# Tuning a nanobody against a fungal Tudor domain

The starting design was a 118-residue nanobody set against the hypervirulence associated protein TUDOR domain-containing protein from leotiomyceta. All structures and binding outcomes here came from computational prediction, and none was measured in an assay.

Target sequence: MPQYKEGQNVRYKPVGGPDSNTPESTGCIMSVLTEPGTQAGRNVDASESRPRYEIENQNTGKTTTIYEENILGTV

Starting nanobody: QVQLVESGGGLVQAGGSLRLSCAASGSTSSIFMNGWYRQAPGKERELVAAIIVGSGRTYYADSVKGRFTISRDNAKNTVYLQMNSLKPEDTAVYYCAAFDASSLEYYWGQGTQVTVSS

Predicted starting complex, target first:
């Protein structure tokens, strides 16, 4: 089950694992997938147990897609 | 600091329309997102619609898709919620919110009552 919803502002790591040295980013969840689909112009895999999130970065305006483990929490 | 003032609420019959406005003042240059939330008696506050200031991308809760439209006038720092085809279940206090990217804080208006009678 997804832990986060569309419209929530979250802290996240856009690349690398949650424990990587990648700096935190902040952005807004624009869509949530619980089955395979399209996010950020890519075909991505997703399931109820591993939901995937499309996030627009608050500073750059760029959109990315990540699994829930890369979301560090709500703002 | 950001100050938000809502207007446009009231009593309307089912099937009717209302337009909510939210004027922002103060230090508004780093607002990333505007949102409309609502809270009905005995329920938690829920996000109804949001708009990203820069990109103009919007989000709507499933319960309002096709009926509500969020928009923003950047020159006036004002966000709107056009509510059409209103239902009794839309009855709630509606709150305007702004998320500021530099402070990472939400700012809230005082709320405006919307009552939809059957």

Residues are numbered sequentially along each chain, without an antibody numbering scheme.

The nanobody sat across several target strands and neighbouring loops. Its CDR1 residue Phe32 lay against the target's Gly27, Cys28, Asn57 and Gln58. In CDR2, Ile52, Ser55, Arg57 and Tyr59 covered the target's Glu6, Cys28, Met30, Glu54 and Glu56. In CDR3, Phe99, Ala101 and Tyr106 reached the target's Asn9, Gln58 and Val75, while framework Leu47 rested on its Gly7.

Each step made substitutions in the current lead, the best nanobody up to that point, and was compared with it.

## Step 1: Ile52→Met and Ser55→Met

Here's the deal with Ile52→Met plus Ser55→Met in CDR2: the variant was predicted to bind worse. Ile52 had nestled against the target's Cys28, Met30 and Glu56, and Ser55 had hydrogen-bonded to Glu56. The variant could not be placed reliably. Methionine lacks both isoleucine's branching and serine's hydroxyl, so either loss could have mattered. The lead stayed.

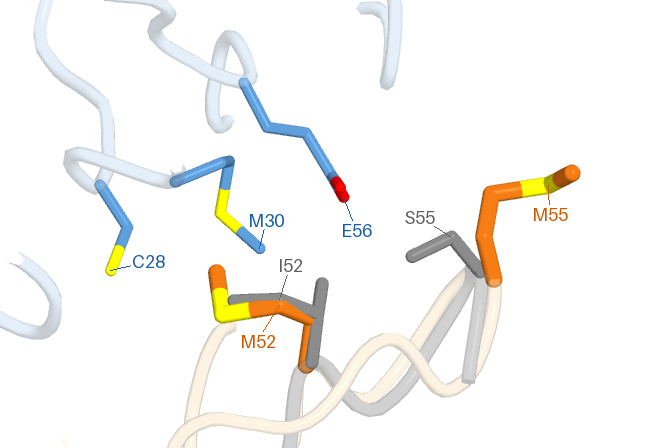
Ile52→Met and Ser55→Met near target Cys28, Met30 and Glu56, with old side chains in gray, new ones in orange and target residues in blue. These views use one predicted model apiece and draw its polar contacts as dashes; the text follows the consensus of the predictions, so the two can differ.

## Step 2: Tyr59→Arg

Under Tyr59→Arg in CDR2, predicted binding was better. Tyrosine had simply leaned on the target's Glu6. Arginine formed a salt bridge with it, lay along Met30 and hydrogen-bonded to the Met30 backbone. Elsewhere, nanobody Arg57 gained a salt bridge to target Glu56, and Leu104 met target Thr26. A long, positive side chain apparently suited this acidic patch, and the variant became the current lead.

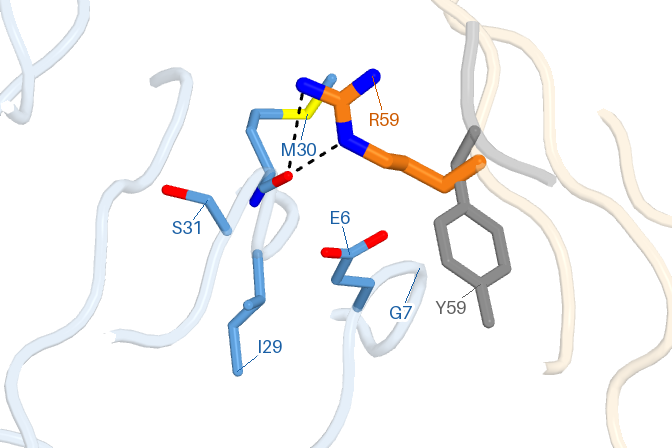
Tyr59→Arg beside target Glu6 and Met30.

## Step 3: Ala101→Ser

What Ala101→Ser did, basically, was leave predicted binding about where it was. Either residue at this CDR3 position touched the target's Gln58 and hydrogen-bonded to it through the nanobody backbone. That bond needs no particular side chain, which may explain the indifference. Alanine was retained.

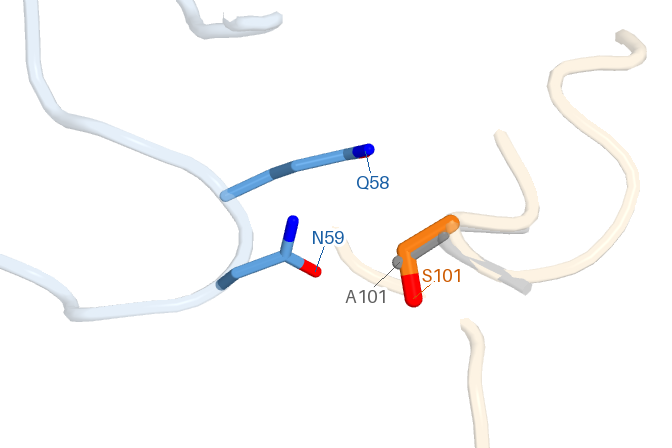
Ala101→Ser beside target Gln58 and Asn59.

## Step 4: Arg59→His

Arg59→His was evaluated for its effect on predicted binding, and the call was unfavorable. Histidine hydrogen-bonded to the side chain and backbone of target Glu6 and touched Gly7, but gave up the salt bridge and the hold on Met30. Nanobody Arg57 also lost its bridge to target Glu56. Shorter and mostly uncharged, histidine seemed a poor stand-in, so arginine stayed.

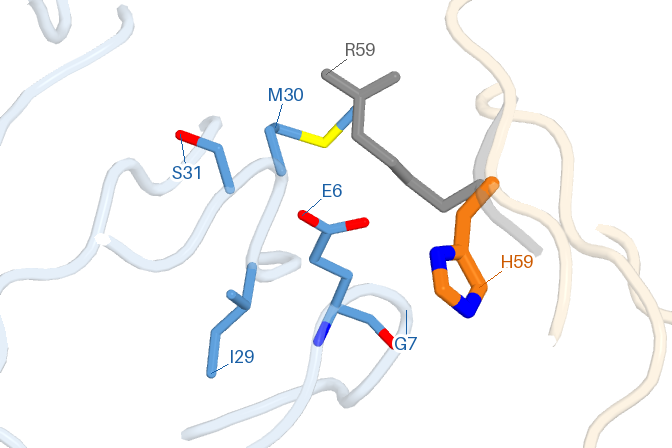
Arg59→His near target Glu6, Gly7 and Met30.

## Step 5: Phe32→Arg

The Phe32→Arg variant was predicted to bind far less strongly than the current lead. The CDR1 ring had covered the target's Gly27, Cys28, Asn57 and Gln58, and with arginine no dependable binding arrangement emerged. Glycine leaves a strand's surface open to a flat ring, a space that a flexible, charged chain probably filled badly. The substitution was dropped.

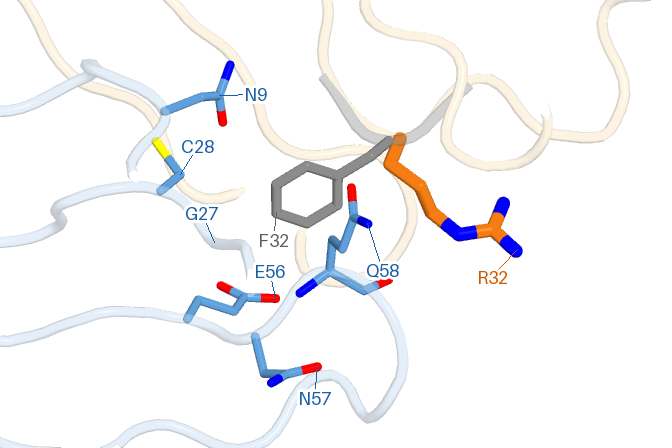
Phe32→Arg, laid onto the earlier design's pose, near target Gly27, Cys28, Asn57 and Gln58.

## Step 6: Met33→Gln and Leu104→Thr

The note on Met33→Gln in CDR1 with Leu104→Thr in CDR3 read: a better predicted binder. Met33 had only grazed the target's Gly7 and Asn9, whereas glutamine's amide hydrogen-bonded to the Gly7 backbone and to Asn9. Thr104 traded leucine's contact with target Thr26 for a light brush with Thr26, Gln58 and Val75, and nanobody Tyr106 settled against Val75. The new hydrogen bonds are a plausible explanation, but neither substitution was tested alone. Both were carried forward.

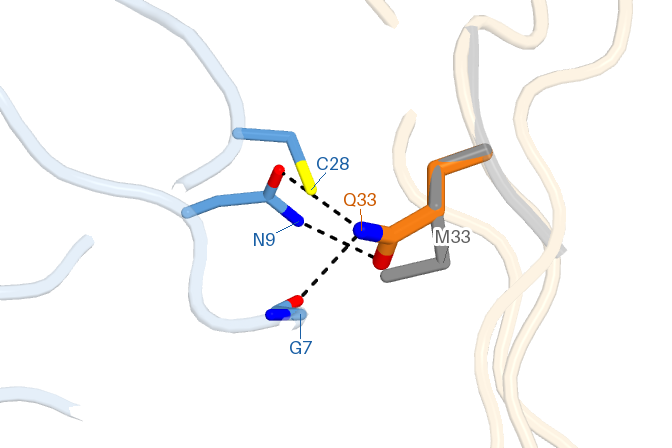
Met33→Gln near target Gly7, Asn9 and Cys28.

## Step 7: Ala101→Ile and Thr104→Ser

With Ala101→Ile and Thr104→Ser, the story was much worse predicted binding. Ala101 had sat against the target's Gln58, while Thr104 had made only glancing contact. The variant's position was uncertain. Bulky isoleucine may have crowded a spot where alanine and serine both fitted, though the change at 104 could also have contributed. Neither was kept.

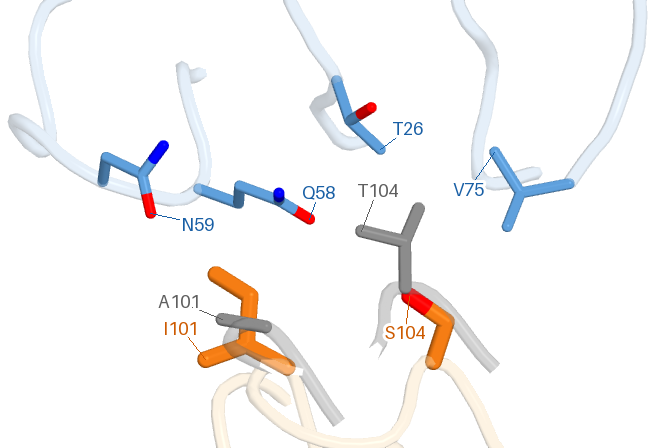
Ala101→Ile and Thr104→Ser near target Thr26, Gln58 and Val75.

## Step 8: Phe32→Arg

Under Phe32→Arg, now in the lead carrying Gln33 and Thr104, predicted binding was far worse. Once more, no trustworthy placement was found without the ring over target Gly27 and Cys28. The hydrogen-bonding glutamine next door evidently could not compensate, and phenylalanine remained.

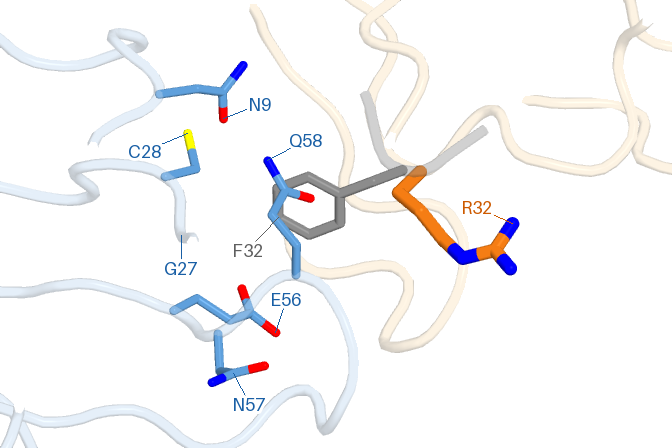
Phe32→Arg near target Gly27, Cys28, Asn57 and Gln58.

## Step 9: Arg57→Tyr

What Arg57→Tyr did was sharply reduce predicted binding. This CDR2 arginine had lain against the target's Met30 and formed a salt bridge with Glu56. The variant had no convincing docked position. Tyrosine offers a greasy surface but no positive charge, a likely drawback beside glutamate. Arginine stayed.

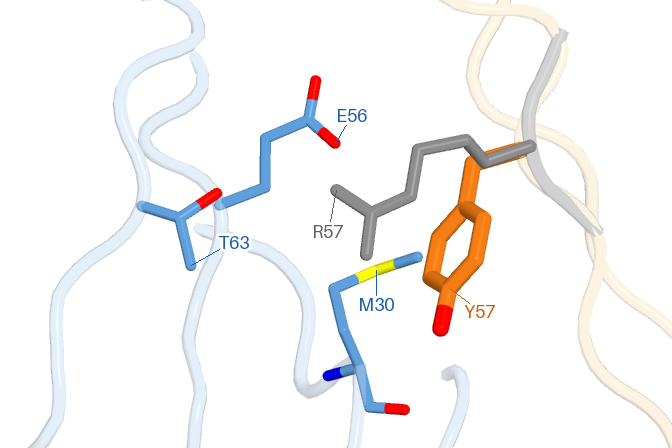
Arg57→Tyr, laid onto the earlier design's pose, near target Met30, Glu56 and Thr63.

## Step 10: Phe32→Gly

Phe32→Gly was evaluated next, and the predicted effect on binding was strongly unfavorable. Glycine removed the whole side chain that had spanned target Gly27, Cys28, Asn57 and Gln58, and the complex could not be modelled with confidence. It presumably left a gap and may have loosened CDR1. The lead was unchanged.

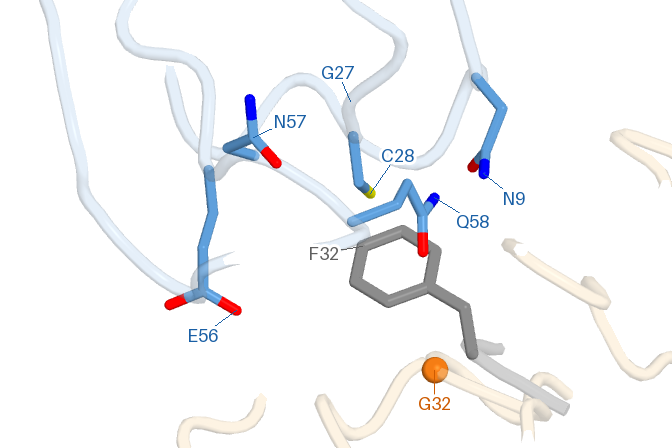
Phe32→Gly near target Gly27, Cys28, Asn57 and Gln58.

## Step 11: Phe32→Leu

The Phe32→Leu variant was expected to bind much less strongly than the current lead. Leucine preserved the hydrophobic character over target Gly27 and Cys28, yet gave no reliable placement. Together with arginine and glycine, this suggested that the patch needed the ring's breadth and flatness. Phe32 was retained.

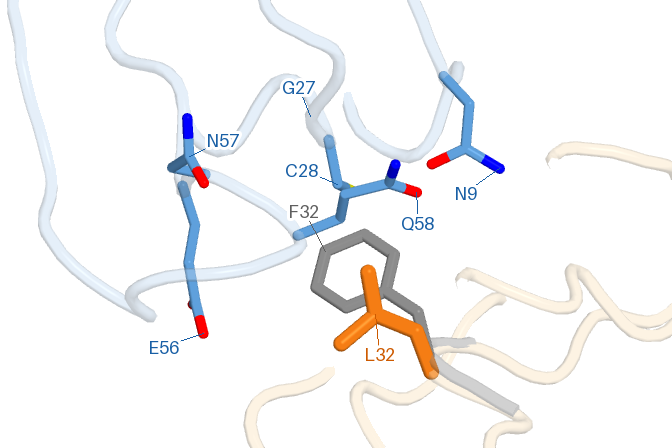
Phe32→Leu, laid onto the earlier design's pose, near target Gly27, Cys28, Asn57 and Gln58.

## Step 12: Tyr106→Ile

Tyr106→Ile in CDR3 went down as a far worse predicted binder. Tyrosine had hydrogen-bonded to the target's Asn9 while resting against both Asn9 and Val75. Isoleucine is shorter and has no polar side-chain group, which may be why the variant found no clear seat. It was set aside.

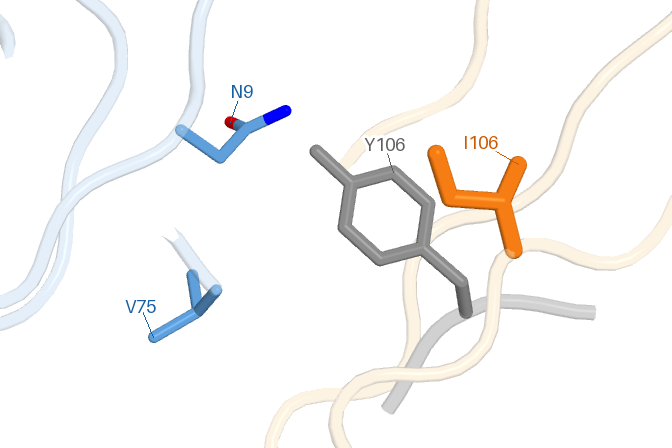
Tyr106→Ile beside target Asn9 and Val75.

## Step 13: Arg59→Tyr

Here's how the reversion Arg59→Tyr came out: it was predicted to bind worse. Tyrosine spread over the target's Glu6, Gly7, Cys28 and Met30, but lacked the Glu6 salt bridge and the hydrogen bond to the Met30 backbone. Nanobody Phe32 also slipped off target Gly27 and Asn57. Wider coverage apparently did not replace those polar interactions, so arginine stayed.

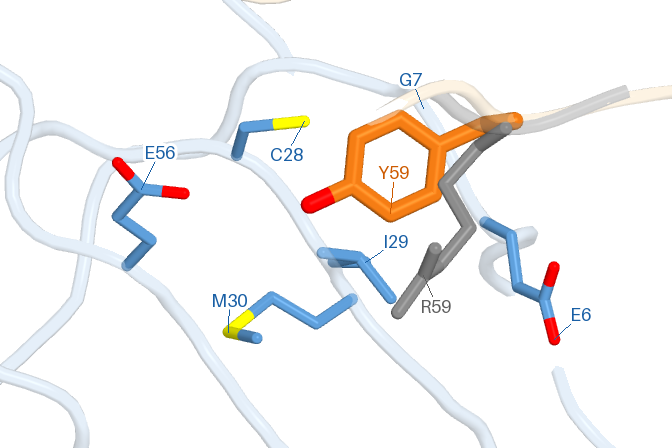
Arg59→Tyr near target Glu6, Gly7, Cys28 and Met30.

## Step 14: Phe99→Tyr

Under Phe99→Tyr in CDR3, predicted binding was far worse. Phenylalanine had fitted against the target's Asn9, Thr26 and Val75. Tyrosine kept Asn9 and Val75 and gained a hydrogen bond to Gln58, but left Thr26, while nanobody Phe32 lost target Gly27 and Asn57. Accommodating the hydroxyl may have disturbed both rings, costing more than the new bond returned. The lead stood.

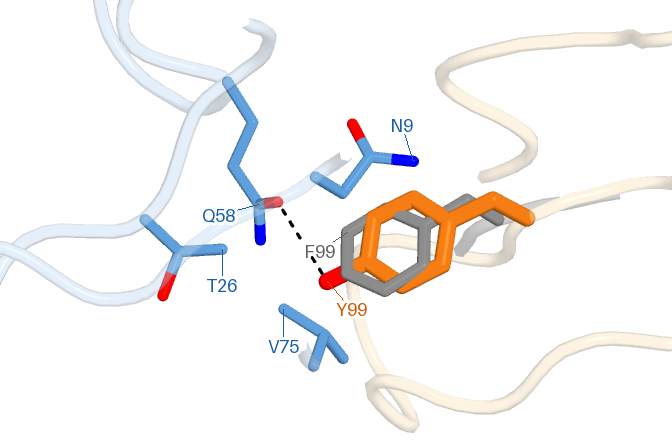
Phe99→Tyr among target Asn9, Thr26, Gln58 and Val75.

## Step 15: Tyr106→Met

What Tyr106→Met did, basically, was cut predicted binding steeply. The tyrosine that had engaged target Asn9 and Val75 was gone, and the variant's placement was unresolved. Methionine reaches further than isoleucine but likewise lacks a ring and a hydroxyl, so either feature could have been the missing one. Tyrosine was kept.

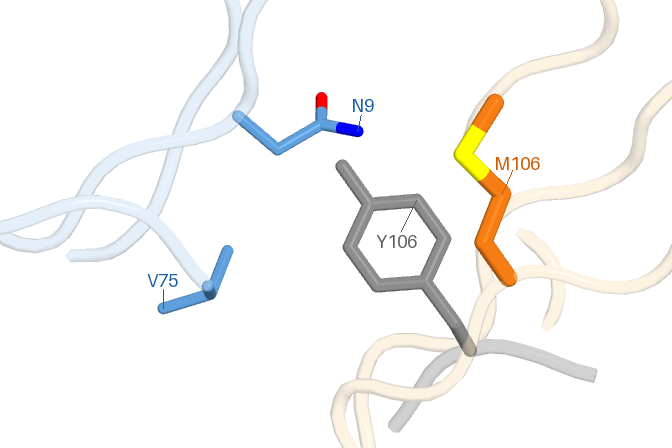
Tyr106→Met beside target Asn9 and Val75.

## Step 16: Ala50→Ile

Ala50→Ile in CDR2 was evaluated for predicted binding, and the call was favorable. Alanine had scarcely reached the target's Gly7, whereas isoleucine sat against both Gly7 and Cys28. Nanobody Ser55 also regained the hydrogen bond to target Glu56 seen in the starting design. The larger hydrophobic side chain probably filled spare room, and this variant became the current lead.

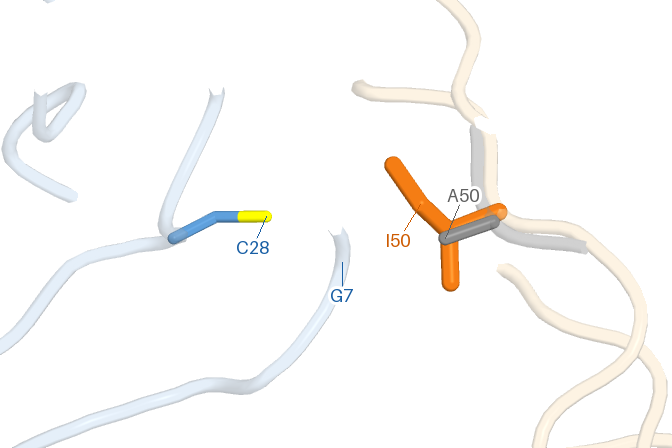
Ala50→Ile beside target Gly7 and Cys28.

## Step 17: Phe99→Leu

The Phe99→Leu variant was predicted to bind less strongly than the current lead. Leucine kept target Asn9 but lost Thr26 and Val75. Nanobody Phe32 came away from target Gly27, Ile50 from Gly7, and Gln33 lost its bond to the Gly7 backbone. Nanobody Lys65 gained a salt bridge to target Glu6 and Thr104 met Val75, but the smaller side chain seemed to have unsettled the wider interface. Phenylalanine stayed.

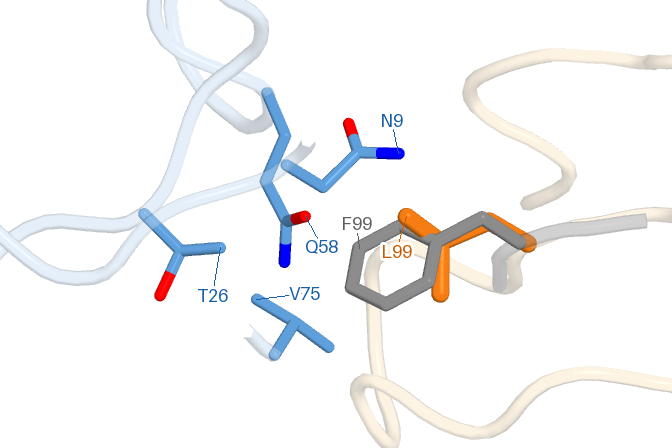
Phe99→Leu among target Asn9, Thr26, Gln58 and Val75.

## Step 18: Ile50→Tyr

The verdict on Ile50→Tyr was a much worse predicted binder. Isoleucine had fitted against target Gly7 and Cys28, while tyrosine yielded no credible complex. A space that alanine underfilled was probably too tight for an aromatic ring. Isoleucine was retained.

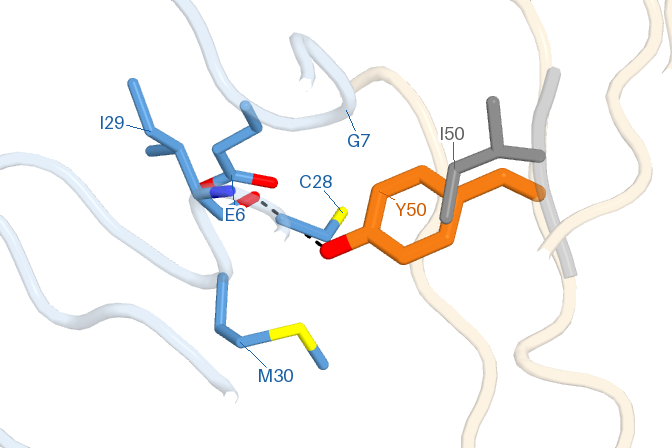
Ile50→Tyr near target Gly7, Cys28 and Met30.

## Step 19: Phe32→Arg and Ile52→Val

Here's the deal with Phe32→Arg plus Ile52→Val: predicted binding was far worse. Arginine touched target Gln58 and hydrogen-bonded to its backbone, but abandoned Gly27, Cys28 and Asn57. Valine lost target Cys28 and only skimmed Met30 and Glu56. Nanobody Phe99 gained contact with Gln58, while Gln33 and Ala101 lost their hydrogen bonds to the Gly7 backbone and Gln58, respectively. Phe32→Arg alone had been very costly in earlier leads, so valine's share was unclear. Neither was adopted.

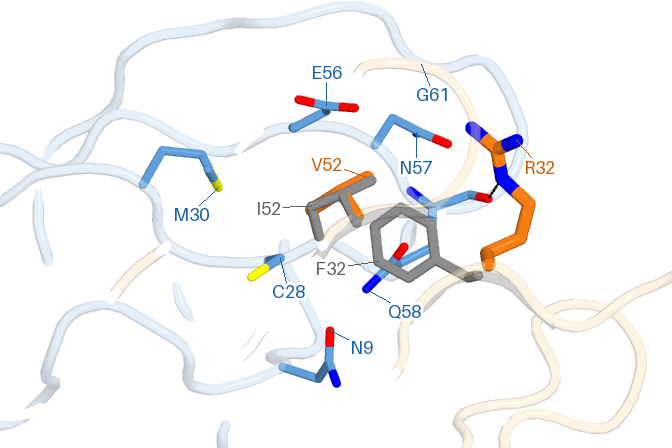
Phe32→Arg and Ile52→Val near target Cys28, Met30, Glu56 and Gln58.

## The final design

The best design was the lead from step 16, carrying Met33→Gln, Ala50→Ile, Tyr59→Arg and Leu104→Thr. It was predicted to bind far better than the starting nanobody, with a confidently modelled interface.

Final nanobody: QVQLVESGGGLVQAGGSLRLSCAASGSTSSIFQNGWYRQAPGKERELVAIIIVGSGRTRYADSVKGRFTISRDNAKNTVYLQMNSLKPEDTAVYYCAAFDASSTEYYWGQGTQVTVSS

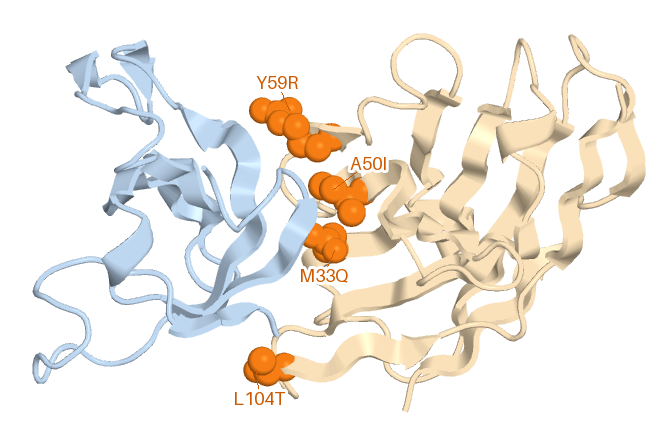
The whole final complex, with the target in pale blue, the nanobody in pale orange and side chains that differ from the start as orange spheres.

## What this target wants

The predictions favored closely fitted rings: nanobody Phe32 over target Gly27 and Cys28, Phe99 against Asn9, Thr26 and Val75, and Tyr106 hydrogen-bonding to Asn9. Every replacement tried at these positions lowered predicted binding, even conservative ones.

Around the target's Glu6, Glu54 and Glu56, they favored long, positive side chains. Nanobody Arg57 and Arg59 supplied salt bridges while lying against target Met30, with Ser55 adding a hydrogen bond to Glu56.

Beside target Cys28, they favored a medium-sized hydrophobe at nanobody position 50, where isoleucine beat both alanine and tyrosine. Ile52 looked worth keeping, although it was only changed in pairs. Gln33 offered hydrogen bonds to target Gly7 and Asn9, but its predicted benefit was shared with Thr104. At position 101, small alanine or serine preserved the backbone bond to target Gln58.

The predictions argued against removing either arginine's charge, crowding position 50, or disturbing the fitted rings for the sake of a new hydrogen bond.